Designing a nanobody against a bacterial ABM domain-containing protein

How does a binder grip a surface where charged and greasy side chains lie side by side? The target, a bacterial ABM domain-containing protein, presents a largely helical site that mixes arginines and glutamates with leucines. A partner has to cover the nonpolar groups without stranding the charges away from water. Every structure and binding effect described here is a computed prediction, and none is an experimental measurement.

Target sequence: MTACFAVIFTSTRTEGDNGYAEAAERMDLLVREQPGFLGVESVRGADGVGITVSYWQSEAAILAWRQHPEHRLIQERGRLQWYSAFHTRVCKVEREYRFSL

Starting nanobody: EVQLLESGGGEVQPGGSLRLSCAASGFTFDKYFISWYRQAPGKQREWVSVIDSDGIADYAESVKGRFTISRDNAKNTLYLQMSSLRAEDTAVYYCVRIRDSDEEEYTENDFYWGQGTLVTVKP

This is the structural model for those sequences.
Amino acid sequence: MTACFAVIFTSTRTEGDNGYAEAAERMDLLVREQPGFLGVESVRGADGVGITVSYWQSEAAILAWRQHPEHRLIQERGRLQWYSAFHTRVCKVEREYRFSL
Amino acid sequence: EVQLLESGGGEVQPGGSLRLSCAASGFTFDKYFISWYRQAPGKQREWVSVIDSDGIADYAESVKGRFTISRDNAKNTLYLQMSSLRAEDTAVYYCVRIRDSDEEEYTENDFYWGQGTLVTVKP
């Protein structure tokens, strides 16, 4: 089984869009082009709490994305303006099971 | 030791211009993202602008088109050129070091704040 890593980003939005929607759309397009990207899942509740899980082939791919010039600045926009709180976990996926009808 | 010293504040008429400077020392200035924040009397601190280690800038919507952030890495100095100033721009402006571009892990508490410089836009 090929190794898979997950990045779990839990956040609480501040009030107002403040350019967030446009930036999030740009980042969604950009991340899909990154070497080692495997997928992303995201939800945000009515209370402003969001969870985004991205999946990667390696920790090196995660680091390269974190260091990407466009993504670096967007990460700081989150600390500067968009989030009142967030938490990031980098995890290795040890087991996987899928069910669908 | 890390030091950030803002200067260039003062009084200005509405529609006027000012240039703020932030002299940095005690760290490798060109590796860091540096930001301007402001705090009006009785208000919470508000983000104004950021510039990354490569010179790419971003701005709060309230100042976009009126303010320009820049850096001179040879002089370890950050600038904020402010134009078309309005009464709501009255605040203490802070220079803030926020991120080492080479850092592999994101840390919550790496902000370092200057002492601030007062900008007053007269009514």

Residues are numbered sequentially along each chain, without an antibody numbering scheme. In the starting model, the binder's CDR2 loop forms salt bridges with target Arg72 and Arg77, while CDR3 pairs with target Glu76 and Arg79. Framework and loop side chains gather around target Leu80. Each candidate is made from, and compared with, the best design so far, called the baseline.

1. E105T, in CDR3, is predicted to bind more weakly. Both the glutamate and the threonine only graze target Arg66, so their own contacts do not explain the result. Elsewhere, binder Arg99 loses its hydrogen bond to target Gln75, binder Glu104 leaves target Leu63, and binder Lys64 approaches the like charge of target Arg77.

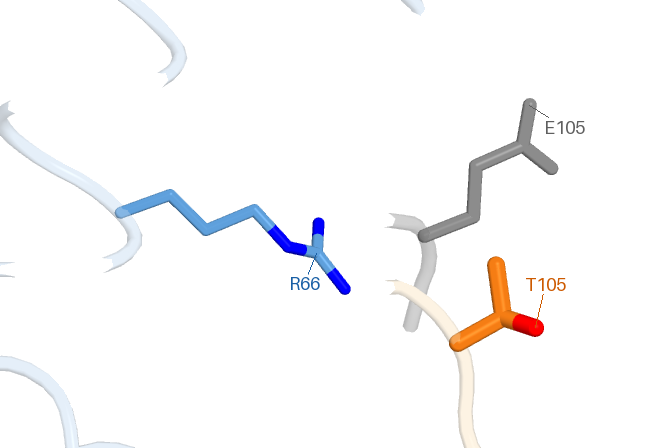
E105T is shown beside target Arg66, with the old side chain gray, the new one orange and the target blue. Only one of the repeated predictions is pictured each time, with dashes for its possible hydrogen bonds; the text follows the consensus of the predictions, so the two can differ.

2. R99F, in CDR3, is strongly disfavored by the calculation. Binder Arg99 forms a salt bridge with target Glu76 and a hydrogen bond to Gln75, despite lying near target Arg66. Phenylalanine can supply neither bond, which may be why the model finds no reliable placement for this candidate.

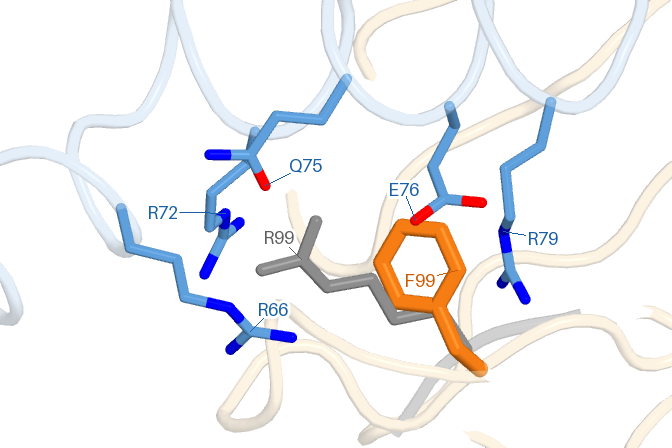
R99F is laid onto the baseline pose, among target Arg66, Gln75, Glu76 and Arg79.

3. S35F, in CDR1, is much less likely to bind, by the model. The small serine just brushes target Leu80, and with phenylalanine the binding arrangement becomes uncertain. A bulky ring plausibly has too little room here.

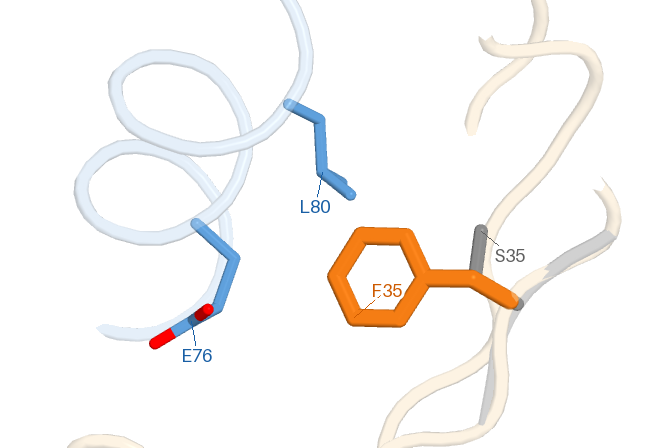
S35F is superimposed on the baseline pose, near target Glu76 and Leu80.

4. F111Y, in CDR3, is predicted to impair binding. Phenylalanine rests against target Arg79 and Leu80, whereas tyrosine keeps only Leu80. Other losses include the backbone hydrogen bond between binder Ile98 and target Arg79. Accommodating the added hydroxyl may nudge the loop out of place.

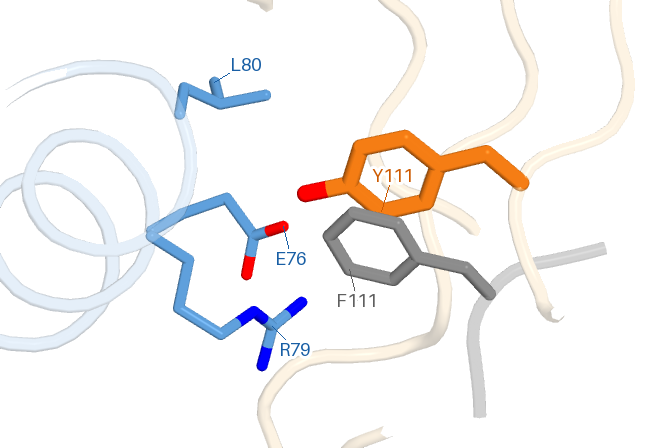
F111Y is shown with target Glu76, Arg79 and Leu80.

5. D102E, in CDR3, leaves predicted binding about the same, and the baseline is retained. Aspartate scarcely reaches target Gln67, and glutamate finds no lasting partner. Binder Val50 loses contact with target Leu73, and binder Arg99 its bond to target Gln75, suggesting that neither interaction is essential.

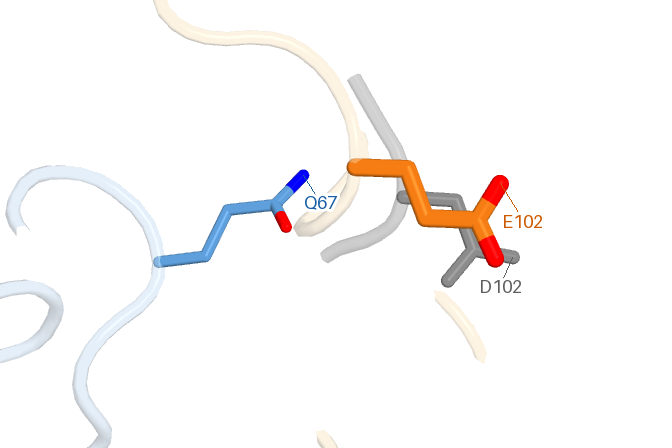
D102E is shown near target Gln67.

6. R99K is predicted to bind far more weakly. Lysine keeps the positive charge that pairs with target Glu76, yet the model cannot settle on a complex. Charge alone appears insufficient: arginine's longer reach and flat guanidinium group, which donates several hydrogen bonds, probably matter.

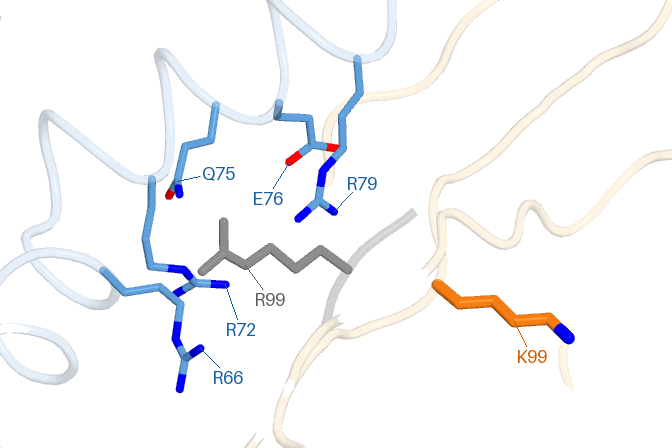
R99K is shown among target Arg66, Gln75, Glu76 and Arg79.

7. R99N is heavily disfavored by the calculation. Asparagine can form hydrogen bonds, but it is short and cannot replace the salt bridge to target Glu76. Again no dependable pose emerges. Aromatic, cationic and neutral polar replacements together suggest a need for both arginine's shape and its charge.

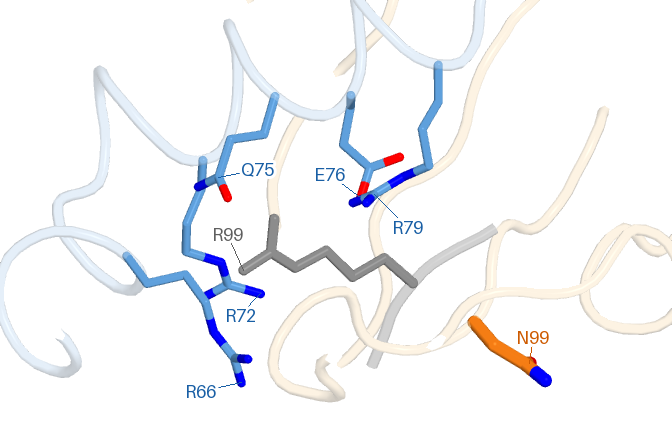
R99N is shown with target Arg66, Gln75, Glu76 and Arg79.

8. Y106K, in CDR3, is less likely to bind, by the model. Tyrosine lies against target Arg66, Arg79 and Phe86 and hydrogen-bonds to Arg79. Lysine holds no stable contact, as might be expected of a flexible cation among arginines. The salt bridge from binder Asp54 to target Arg72 also disappears.

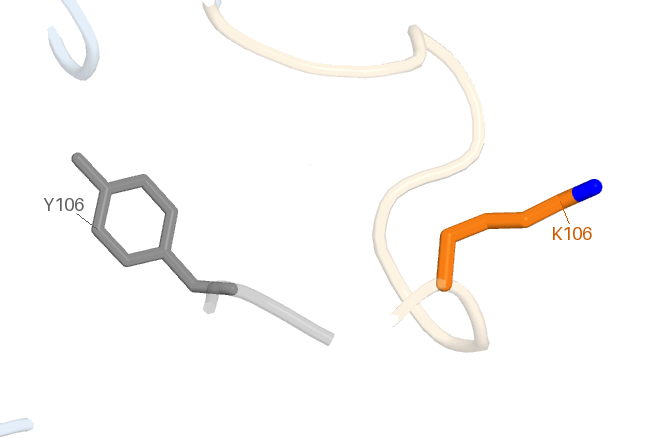
Y106K is shown with the old binder laid onto the new pose and no target residue close enough to draw.

9. I56M, in CDR2, is predicted to bind more tightly and becomes the baseline. Isoleucine only skims target Leu73, whereas the longer, unbranched methionine settles against target Pro69 and Glu70. Binder Tyr59 also gains a backbone hydrogen bond to target Arg77. These gains seem to outweigh lost contacts at binder Val50 and Ile98 and some closer approaches between like charges.

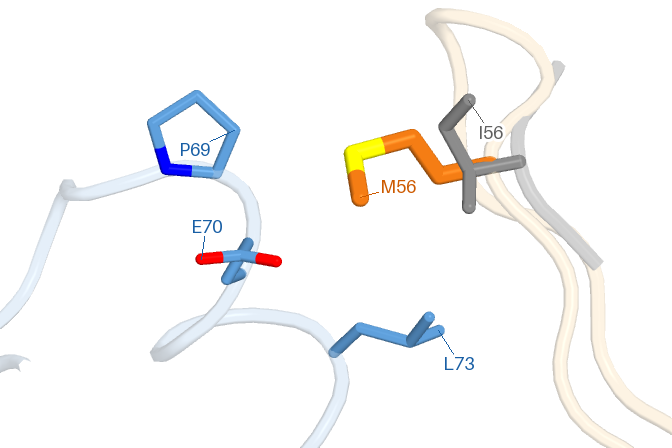
I56M is shown with target Pro69, Glu70 and Leu73.

10. D58R, in CDR2, is predicted to impair binding severely. In the baseline, the aspartate touches target Leu73 and forms a salt bridge with target Arg77. Reversing the charge likely turns attraction into repulsion, and the candidate cannot be placed with confidence.

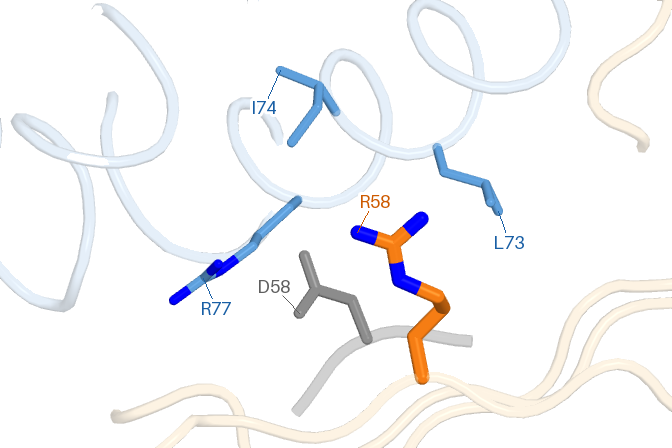
D58R is shown beside target Leu73, Ile74 and Arg77.

11. Y106H is disfavored by the calculation. Histidine hydrogen-bonds to target Arg79 but gives up tyrosine's packing against Arg79 and Phe86, and binder Glu104 loses a backbone hydrogen bond to target Arg66. Taken with the lysine result, this suggests that the larger aromatic surface is valuable.

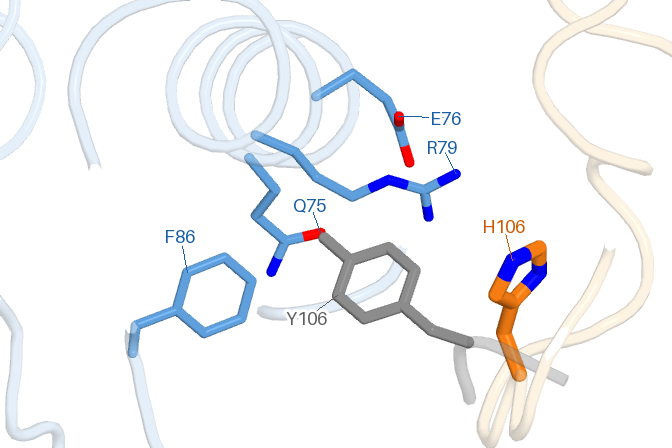
Y106H is shown with target Gln75, Glu76, Arg79 and Phe86.

12. D52L, in CDR2, is predicted to improve binding and joins I56M in the baseline. Aspartate's salt bridge to target Arg72 gives way to leucine packing against target Arg72, Leu73 and Glu76. Binder Met56 now reaches target Leu73 and binder Tyr106 hydrogen-bonds to target Glu76, although binder Phe33 and Asp54 lose their hold on Arg72. Long charged side chains have nonpolar stems, and covering these along with a leucine may be worth more than the ion pairs given up.

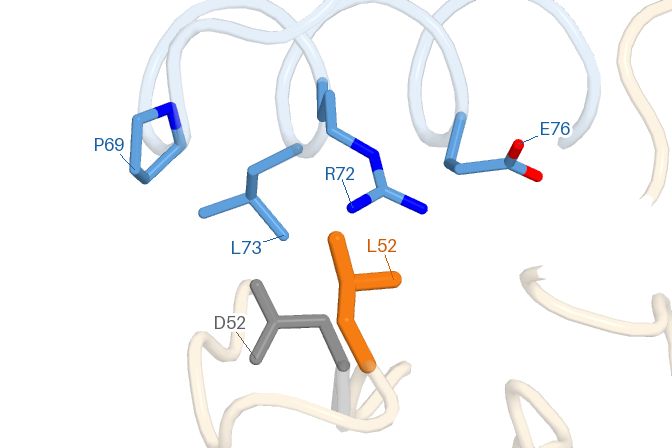
D52L is shown among target Pro69, Arg72, Leu73 and Glu76.

13. F111R makes little difference to predicted binding and is not carried forward. Phenylalanine's packing against target Arg79 and Leu80 dwindles to a glancing touch with arginine. The ring thus seems dispensable in this baseline. These contacts do not explain why arginine is tolerated when tyrosine, in the starting design, is not.

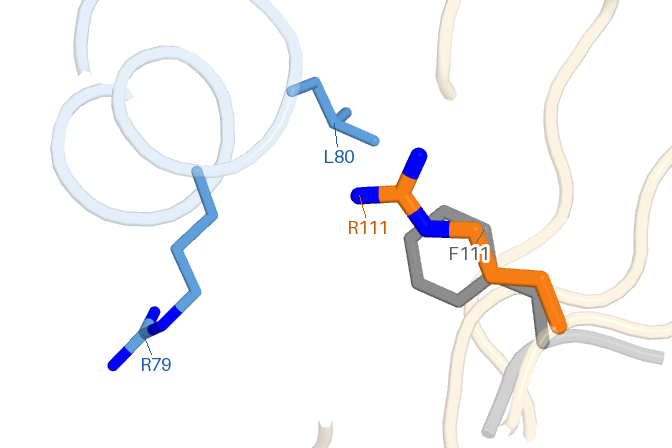
F111R is shown beside target Arg79 and Leu80.

14. D58T is far less likely to bind, by the model. Threonine removes the charge that pairs with target Arg77, and no trustworthy complex results. Since a neutral replacement also fares badly, the aspartate's salt bridge itself probably matters, beyond merely avoiding repulsion.

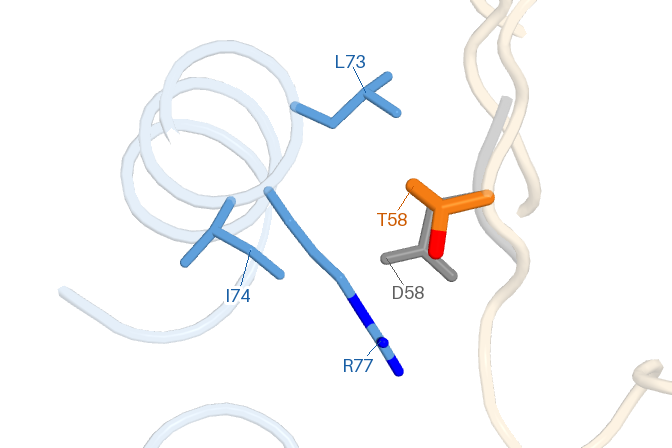
D58T is shown with target Leu73, Ile74 and Arg77.

15. F33Q, in CDR1, is predicted to bind more weakly. Both side chains lie against target Glu76, and binder Asp54 even regains its salt bridge to target Arg72. The contacts offer no clear explanation, though the ring might help support neighboring binder loops.

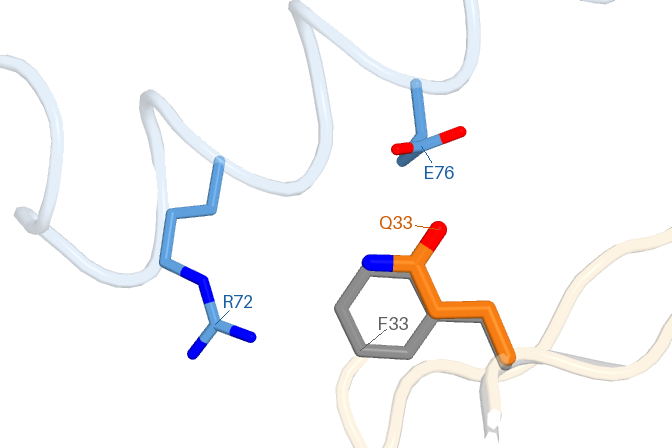
F33Q is shown near target Arg72 and Glu76.

16. S53D, in CDR2, is favored by the calculation and is kept. The serine, which hydrogen-bonds to target Arg72 in the starting design, has no steady partner in the baseline. Aspartate forms a salt bridge with Arg72, and binder Asp54 recovers its own. Two adjacent carboxylates appear to restore the charge pairing surrendered with D52L while leaving the leucine's packing intact.

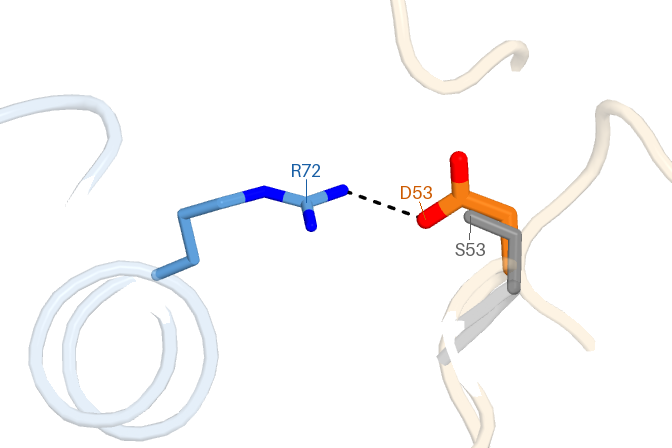
S53D is shown with target Arg72.

The best design overall carries I56M, D52L and S53D. It is predicted to bind far more tightly than the starting nanobody, and its interface is modelled with confidence.

Final nanobody: EVQLLESGGGEVQPGGSLRLSCAASGFTFDKYFISWYRQAPGKQREWVSVILDDGMADYAESVKGRFTISRDNAKNTLYLQMSSLRAEDTAVYYCVRIRDSDEEEYTENDFYWGQGTLVTVKP

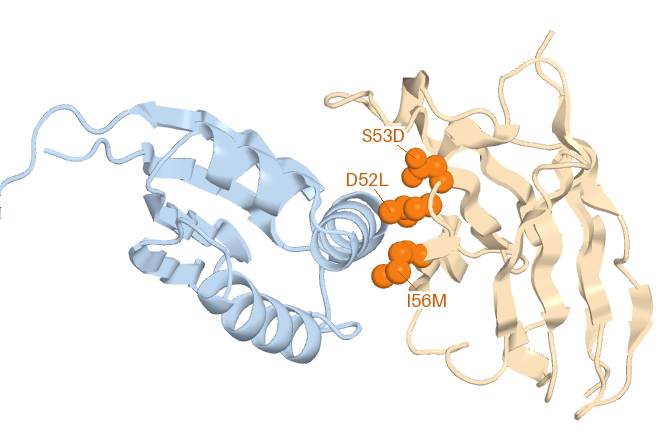
The final complex is shown with the target pale blue, the binder pale orange and the side chains that differ from the start as orange spheres.

For this target, the predictions favor a CDR2 that combines nonpolar and acidic side chains. Binder Leu52 and Met56 cover target Leu73 and its neighbors, binder Asp53 and Asp54 pair with target Arg72, and binder Asp58 pairs with target Arg77. In CDR3, they favor arginine at position 99, facing target Glu76, and tyrosine at 106, lying against target Arg79. In CDR1, they prefer phenylalanine at 33 and the small serine at 35. Binder Trp47, Val50, Ile98 and Phe111 surround target Leu80, although only 111 is varied here, with mixed results.

The changes to avoid most, by the model, are replacing binder Arg99, even with lysine, removing the negative charge at 58, and putting a bulky ring at 35. Smaller predicted penalties follow from giving up Tyr106 or Phe33, and from E105T or F111Y. The predicted gains all lie in CDR2, where added packing around target Leu73 sits beside acidic partners for target Arg72.